Q: The target is a DUF2591 domain-containing protein from Paraburkholderia, possibly just one domain of it.

Target sequence: MNVVELTGADLDYWVARAEGYDAEVIAMHGWRYCRIDVPYHGYQVYEPTQNEMLAARIMQKHFYTVGPAPLEDQNEHGGALRVWMAEAQMNPGFHGLCKADSPWVAICRLRVAEAFWGR

Starting minibinder sequence: SRREKHRRLRRALLRSARAALARGGLSFEETFNLVFAAFRDDAHRKGASSRDMTMLVDVGHEVHRRAKAEYDRATGN

Here is the predicted structure of the unmutated complex.
């Protein structure tokens, strides 16, 4: 699995797996989405890559830092300030960070990398 | 109410799909996917909850079935 390239429903799915949910990716007429089965509540669409509240909850639960990537990384995109970085500092066995064009995607990639690192 | 929100969303999506299909130029599935993508994007911009997105997906399946049946009747003759 190449975490740095995960996007969309596939990334949502692996985040759900990392968080311990019973998850699946469902096809909808040429569109794919992740849903989780929540005990006593049924299925729910699970999109932490596009749902700021879900991504923020993941960041808070796992004590990630999130912010703009260093200026050096921004220069690779014509100087536009659009690269975000998320970093884990509370897992002594894992020293990682992930980047993306969205803070939510960066958080999600980091969660998956941390959960499945060395496994 | 959730029932009223569901009905409004269903009506809005079906109306948009019908209008886009009437303009033509793309297949049924391409047209529906563009319309539904716009509804998804709008919901995300407005901070839709997981529950709201679940409703939108459910509505999407319902409207797809109805619009497809209408489209096939209109073009299968």
């Amino acid at each position: 699995m190449n975490v740095v390239e995960l996007t969309g429903a596939d990334l949502d799915y692996w985040v759900a797996r990392a968080e311990g949910y019973d998850a699946e990716v469902i096809a909808m007429h040429g569109w794919r989405y992740c849903r989780i089965d929540v005990p006593y509540h049924g299925y729910q669409v699970y999109e932490p890559t596009q749902n700021e509240m879900l991504a923020a909850r993941i960041m808070q639960k796992h004590f990630y830092t999130v912010g703009p990537a260093p200026l050096e990384d921004q220069n690779e995109h014509g100087g536009a300030l659009r690269v975000w970085m998320a970093e884990a500092q509370m897992n002594p066995g894992f020293h990682g960070l992930c980047k993306a064009d969205s803070p939510w995607v960066a958080i999600c990639r980091l969660r998956v990398a941390e959960a499945f690192w060395g496994r | 109410s959730r029932r009223e929100k569901h009905r409004r969303l269903r009506r809005a999506l079906l109306r948009s799909a019908r209008a886009a299909l009437a303009r033509g130029g793309l297949s049924f599935e391409e047209t529906f996917n563009l319309v539904f993508a716009a509804f998804r994007d709008d919901a995300h911009r407005k901070g839709a909850s997981s529950r709201d997105m679940t409703m939108l997906v459910d509505v999407g399946h319902e409207v797809h079935r109805r619009a497809k049946a209408e489209y096939d009747r209109a073009t299968g003759n």

A: All structures and binding outcomes here are computational predictions, and none has been measured.

Q: The first candidate has glutamate in place of Arg3, a residue in the binder's first helix with no steady target contact. What happens?

A: Predicted affinity decreases, and the complex has no reliable pose. The charge is reversed, but the contacts offer no explanation. The starting design remains the incumbent.

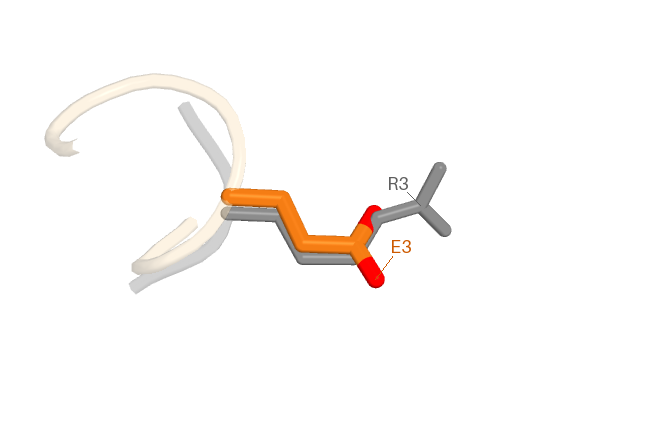
Glutamate in place of binder Arg3, with no target residue near enough to draw; close-ups show old side chains gray, new ones orange and target residues blue. Dashes in these pictures mark polar contacts in a single prediction; the discussion ignores those that don't recur across predictions.

Q: What about phenylalanine in place of Ser50, in the third helix? The serine grazes the target's Gln44, Val45, Asn51 and Leu54.

A: Predicted affinity falls sharply, leaving the binder's placement uncertain. A spot with so many neighbors may have room for serine but not for an aromatic ring.

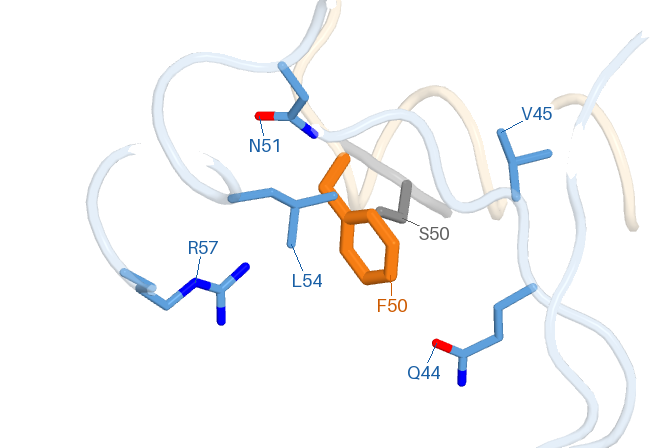
Phenylalanine in place of binder Ser50, with target Gln44, Val45, Asn51, Leu54 and Arg57.

Q: And phenylalanine in place of Asp58, which sits in the same helix without any consistent target contact?

A: This is expected to be a much weaker binder, with no dependable pose. Since the aspartate has no steady partner to lose, the cause is unclear.

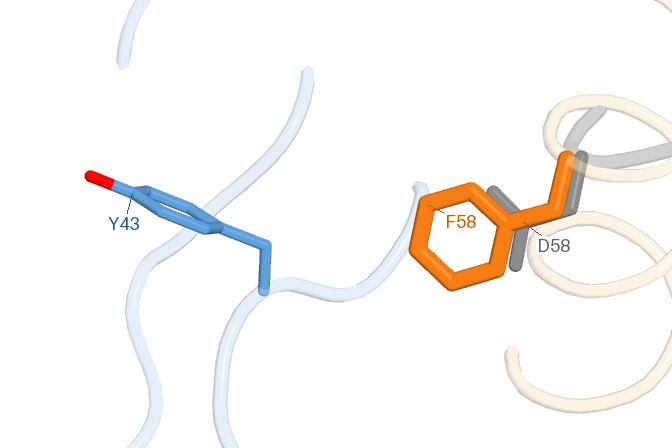
Phenylalanine in place of binder Asp58, with target Tyr43.

Q: In the second helix, Glu29 brushes His29, a loop residue of the target. How does asparagine in place of Glu29 fare?

A: It is predicted to diminish binding greatly, and no clear pose emerges. Glutamate's negative charge or reach may matter more than that light contact suggests.

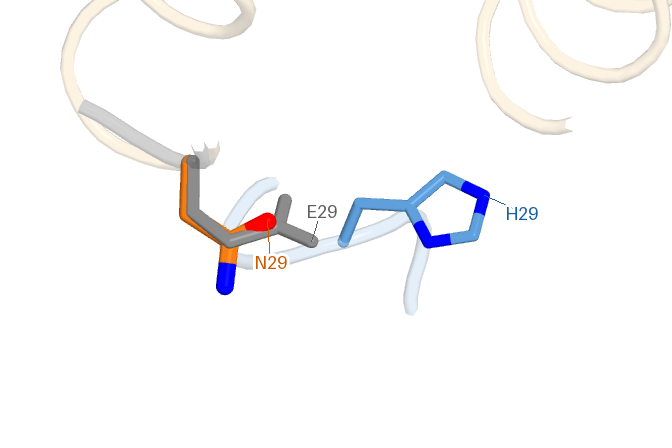
Asparagine in place of binder Glu29, overlaid on the earlier pose, with target His29.

Q: Next is methionine in place of Arg40, a second-helix residue that only just reaches the target's Trp31.

A: Predicted affinity decreases steeply, and the pose is unresolved. Methionine is long and flexible like arginine but uncharged, so the positive charge may count here, perhaps toward the target's nearby Glu47.

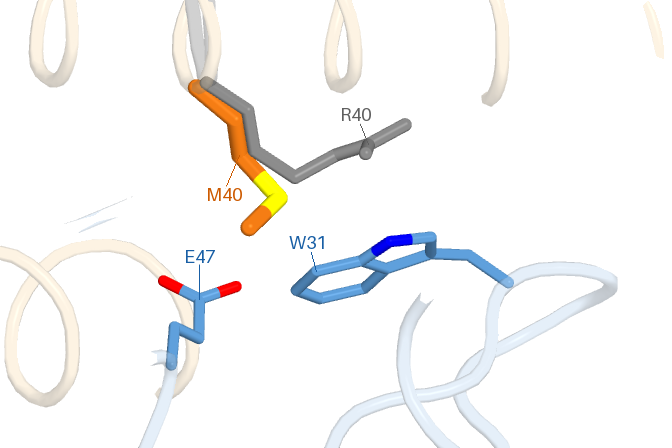
Methionine in place of binder Arg40, overlaid on the earlier pose, with target Trp31 and Glu47.

Q: What of threonine in place of Asp58 together with arginine in place of His61? Both are in the third helix, where Asp58 has no steady partner and His61 rests against the target's Met28.

A: The pair is expected to make a far weaker binder, without a credible pose. Losing an acid and adding a base makes this face more positive, which may be unfavorable, but the two effects cannot be separated.

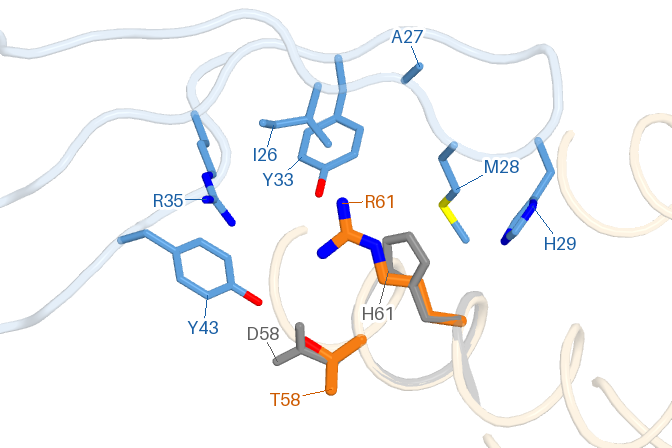
Threonine and arginine in place of binder Asp58 and His61, overlaid on the earlier pose, with target Ile26, Ala27, Met28, His29, Tyr33, Arg35 and Tyr43.

Q: His44, in the binder's second helix, hydrogen-bonds to the target's Glu47 and lies against its Gln50. What does asparagine in place of His44 do?

A: Predicted affinity falls a long way, and the binder cannot be placed reliably. Asparagine can form hydrogen bonds too, but probably lacks the reach and flat ring to serve both partners.

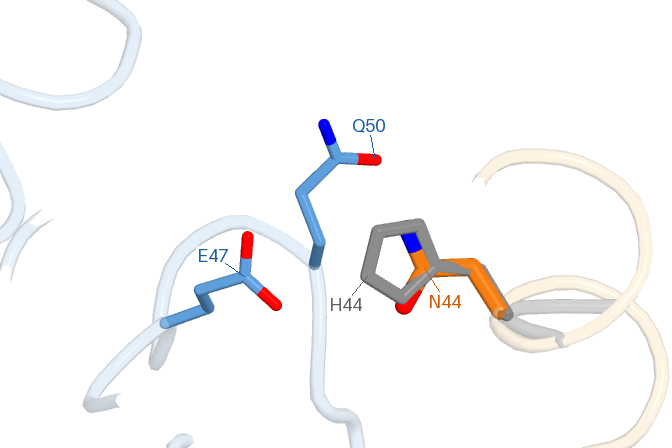
Asparagine in place of binder His44, overlaid on the earlier pose, with target Glu47 and Gln50.

Q: Consider tryptophan in place of Val57. This third-helix valine nestles against Trp31, Tyr33 and Val45 on the target's strands.

A: That substitution is predicted to diminish binding severely, with no settled pose. The patch is hydrophobic, but tryptophan's double ring is probably too big for it.

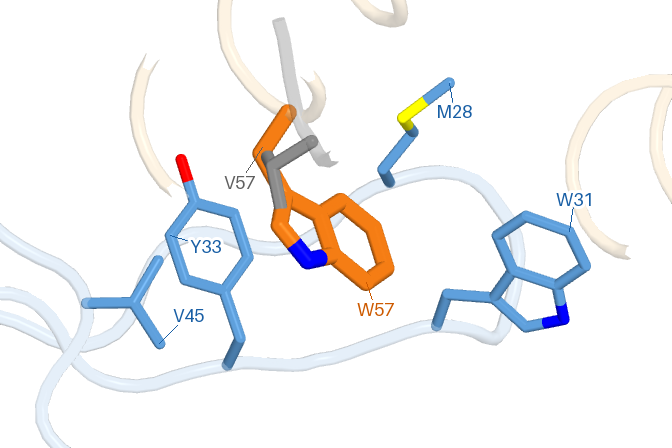
Tryptophan in place of binder Val57, with target Met28, Trp31, Tyr33 and Val45.

Q: How about glutamine in place of Arg40, the residue skimming the target's Trp31?

A: A much weaker binder is expected, again lacking a trustworthy pose. Polar glutamine and nonpolar methionine both fall short, which points to arginine's charge or full length.

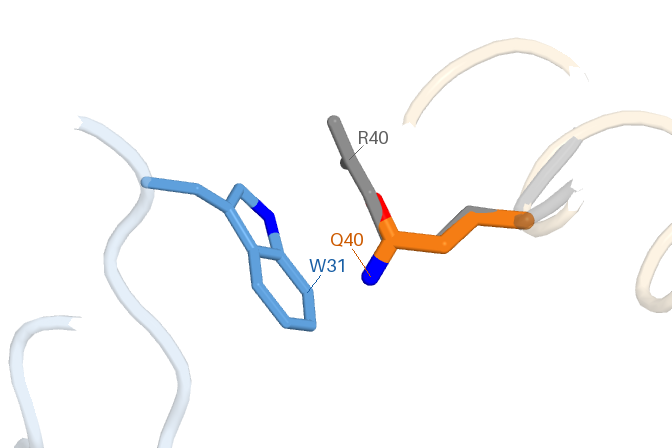
Glutamine in place of binder Arg40, overlaid on the earlier pose, with target Trp31.

Q: And isoleucine in place of Val57, against the target's Trp31, Tyr33 and Val45?

A: Predicted affinity rises, and this candidate becomes the incumbent. Isoleucine meets the same residues, while the binder's Arg40 gains a salt bridge to the target's Glu47. One extra carbon probably fills the patch more snugly without tryptophan's bulk.

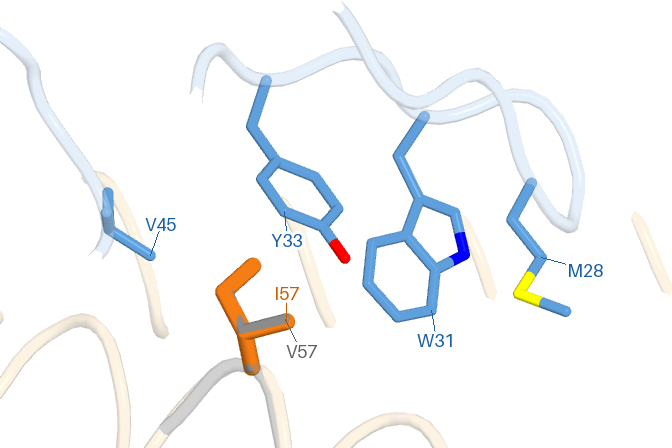
Isoleucine in place of binder Val57, with target Met28, Trp31, Tyr33 and Val45.

Q: With Ile57 carried forward, what comes of tyrosine in place of Glu29, which lightly touches the target's His29?

A: Predicted affinity decreases greatly, and the pose is uncertain. Neither a small amide nor a large ring stands in for glutamate, consistent with a role for its charge.

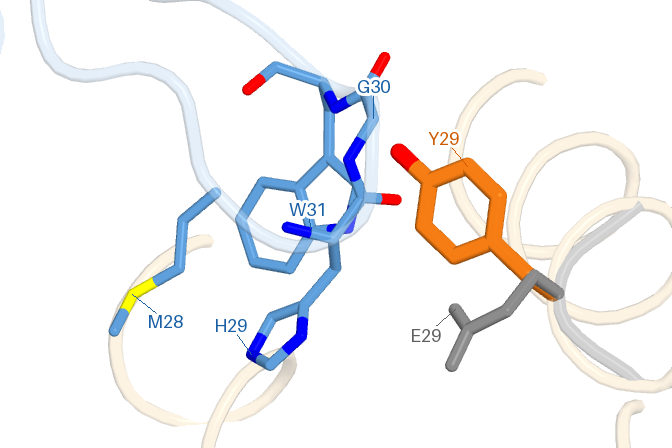
Tyrosine in place of binder Glu29, overlaid on the earlier pose, with target Met28, His29, Gly30 and Trp31.

Q: The second helix's Phe36 leans on the target's Trp31. What is the effect of tyrosine in place of Phe36?

A: The candidate is expected to be a far weaker binder, and no convincing pose is found. Tyrosine adds only a hydroxyl, which may lack room or a hydrogen-bond partner here.

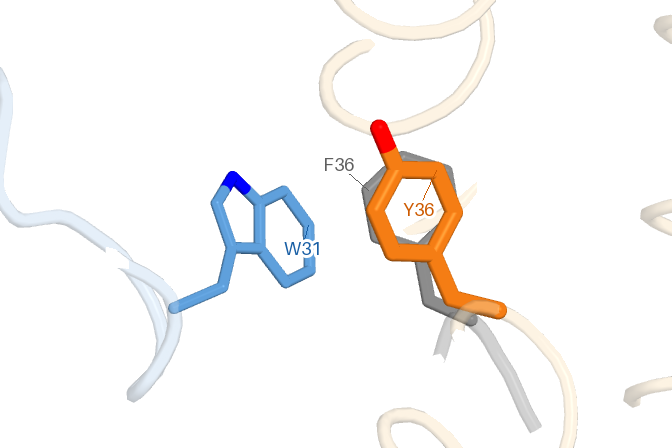
Tyrosine in place of binder Phe36, with target Trp31.

Q: Now take lysine in place of Glu29 with threonine in place of Ile57. The glutamate grazes the target's His29, and the isoleucine contacts its Trp31, Tyr33 and Val45.

A: Together they are predicted to diminish binding strongly, leaving no reliable pose. Lysine reverses a charge, and threonine brings a smaller, polar side chain to a hydrophobic patch. Either or both could be responsible.

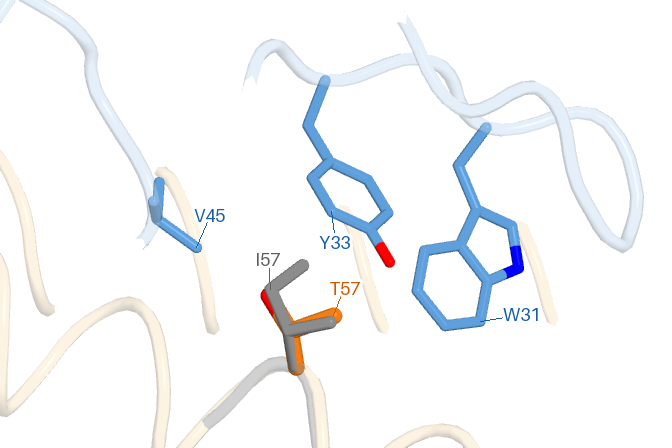
Threonine in place of binder Ile57, overlaid on the earlier pose, with target Trp31, Tyr33 and Val45.

Q: What about aspartate in place of His61? In the incumbent, that histidine sits against the target's Met28 and Trp31.

A: Predicted affinity increases, making this the new incumbent. Asp61 hydrogen-bonds to the target's His29 through both backbone and side-chain contacts, and the binder's Phe32, Asn33 and Phe36 now pack around that histidine. The binder loses Asn33's hydrogen bond to the His29 backbone, Arg40's salt bridge and Ile57's contact with target Val45. A short hydrogen-bond acceptor seems to anchor the loop well enough to outweigh those losses.

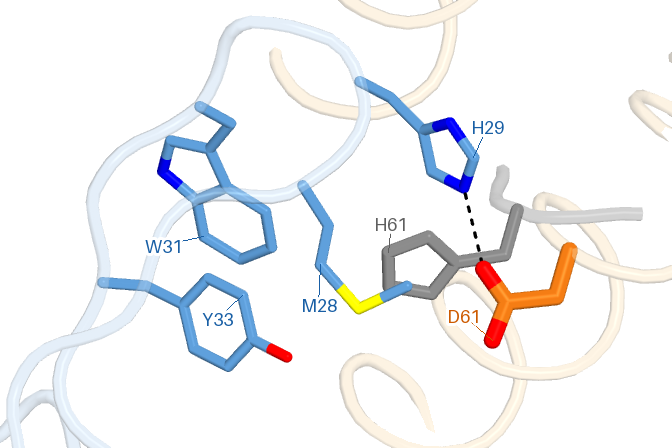
Aspartate in place of binder His61, with target Met28, His29, Trp31 and Tyr33.

Q: Building on Ile57 and Asp61, the next candidate has phenylalanine in place of Met53, a third-helix residue touching the target's Trp31 and Val45.

A: Predicted affinity falls substantially. Phenylalanine keeps both partners and the binder's Ile57 reaches target Met28, but binder His44 loses its packing on the target's Glu47 and its hydrogen bond to Gln50. The rigid ring may shift the binder where flexible methionine adapts.

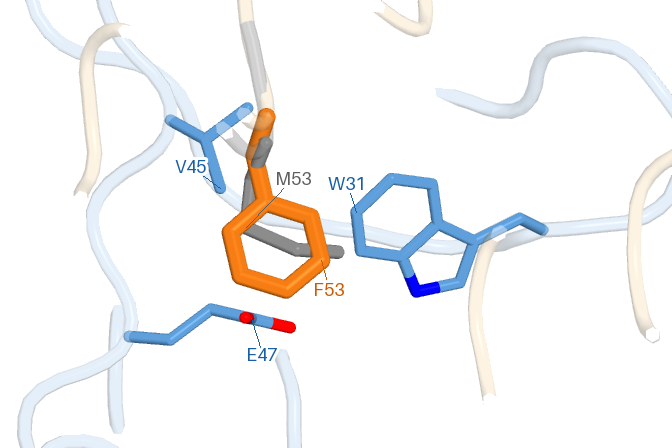
Phenylalanine in place of binder Met53, with target Trp31, Val45 and Glu47.

Q: How does arginine in place of Asn33 do alongside lysine in place of Asp61? Asn33, in the second helix, rests on the target's His29, to which Asp61 hydrogen-bonds.

A: This is expected to be a much weaker binder, with no clear pose. Lysine cannot accept aspartate's hydrogen bonds, and both new side chains are long and positive. The loop may tolerate that poorly, though neither substitution is isolated.

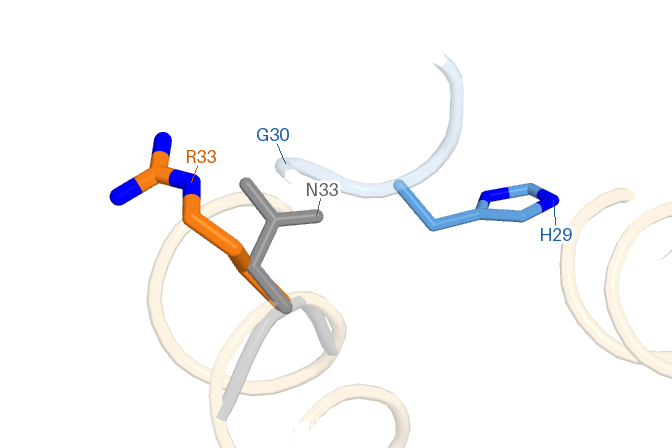
Arginine in place of binder Asn33, overlaid on the earlier pose, with target His29 and Gly30.

Q: And aspartate in place of Asn33 with lysine in place of Leu34? The asparagine contacts the target's His29, while the neighboring leucine has no steady target contact.

A: The pair is predicted to boost binding, and both enter the incumbent. Asp33 lies against the target's His29 and Gly30 and hydrogen-bonds to the Gly30 backbone, whereas Lys34 has no steady partner. A closer hold on the loop is a plausible reason, but the credit cannot go to either substitution alone.

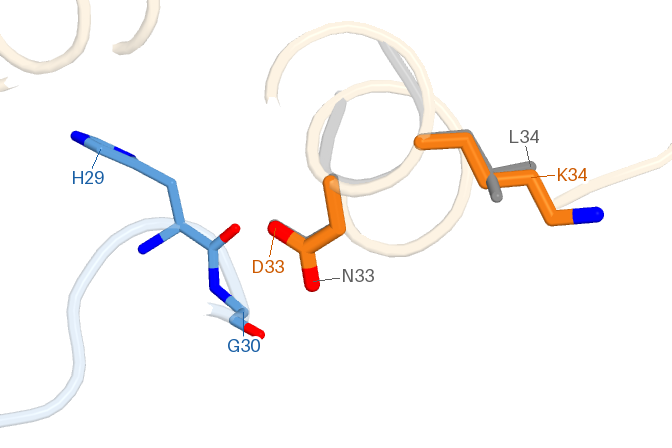
Aspartate and lysine in place of binder Asn33 and Leu34, with target His29 and Gly30.

Q: What follows from asparagine in place of Ser50 and asparagine in place of Asp61? The serine now hydrogen-bonds to the backbone of the target's Val45, and the aspartate to its His29.

A: Predicted affinity decreases. Both asparagines keep those bonds, and Asn50 also packs against target Val45 and hydrogen-bonds to target Asn51, while binder His44 stops packing on target Glu47. Extra contacts need not help: added bulk at position 50 or lost charge at 61 may cost more.

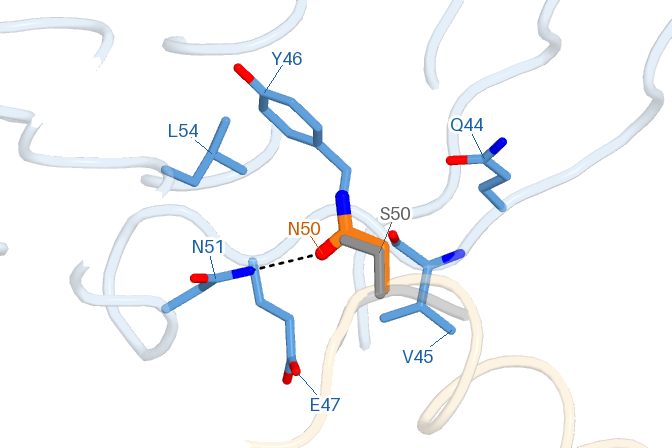
Asparagine in place of binder Ser50, with target Gln44, Val45, Tyr46, Glu47, Asn51 and Leu54.

Q: What about tyrosine in place of Phe36 plus tyrosine in place of His64? Phe36 touches the target's His29 and Trp31, and His64, in the third helix, touches that same histidine.

A: Predicted affinity falls steeply. Tyr36 retains only Trp31, while Tyr64 meets both target residues. The binder's Phe32 moves from His29 to Trp31, Arg40 regains its salt bridge, and Asp61 reaches target Met28. Binder Asp33 loses its His29 contact and its bond to the Gly30 backbone. The hold on the loop seems to loosen. Tyr36 is suspect given its earlier result alone, but Tyr64 may contribute.

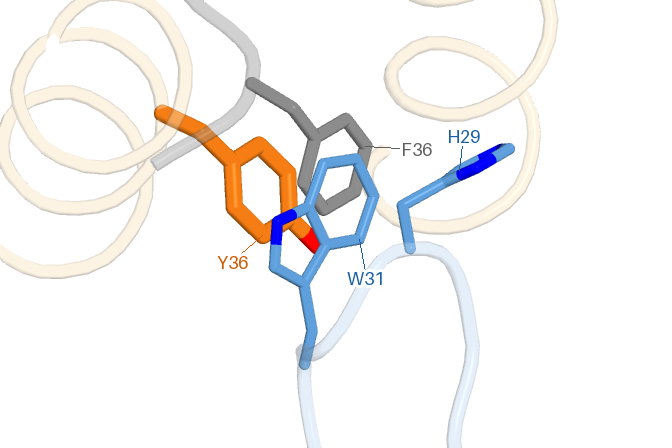
Tyrosine in place of binder Phe36, with target His29 and Trp31.

Q: Which design is best overall?

A: It carries aspartate in place of Asn33, lysine in place of Leu34, isoleucine in place of Val57 and aspartate in place of His61. It is expected to be a far stronger binder than the starting design, and its interface is predicted with confidence.

Final sequence: SRREKHRRLRRALLRSARAALARGGLSFEETFDKVFAAFRDDAHRKGASSRDMTMLIDVGDEVHRRAKAEYDRATGN

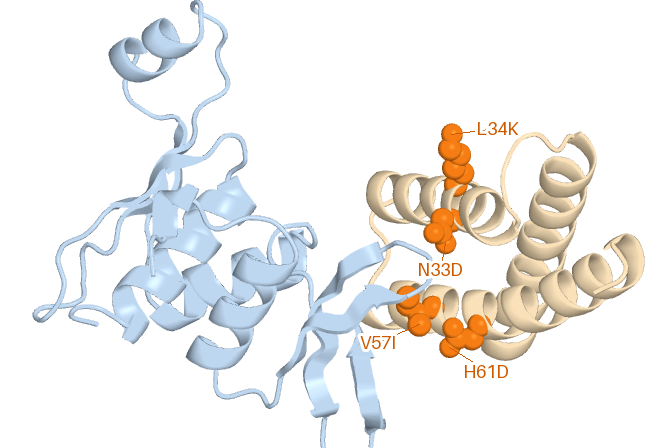
The whole final complex, with the target pale blue, the binder pale orange and side chains that differ from the start as orange spheres.

Q: What does this target want from a binder?

A: The predictions favor an interface built on the second and third helices. At the target's His29 and Gly30 loop, they favor short, acidic hydrogen-bond acceptors, Asp33 and Asp61, with the binder's Phe32, Phe36 and His64 enclosing the histidine. Over the target's Trp31, Tyr33 and Val45, they favor closely fitted hydrophobic side chains: phenylalanine at binder position 36, flexible methionine at 53 and isoleucine at 57.

Nearby, the binder's small hydroxyl-bearing Ser50 and Thr54 hydrogen-bond to the target's Val45 backbone, His44 engages its Glu47, and Arg40 lies against its Trp31. The predictions also favor keeping the binder's Arg3, Glu29 and Asp58, although contacts say little about why.

They disfavor bulky rings at binder positions 50, 53 and 57, tyrosine at 36, asparagine at 44 and uncharged replacements at 29 or 40. Long, positive side chains facing the target's His29 loop also look unfavorable, though that evidence comes only from paired substitutions.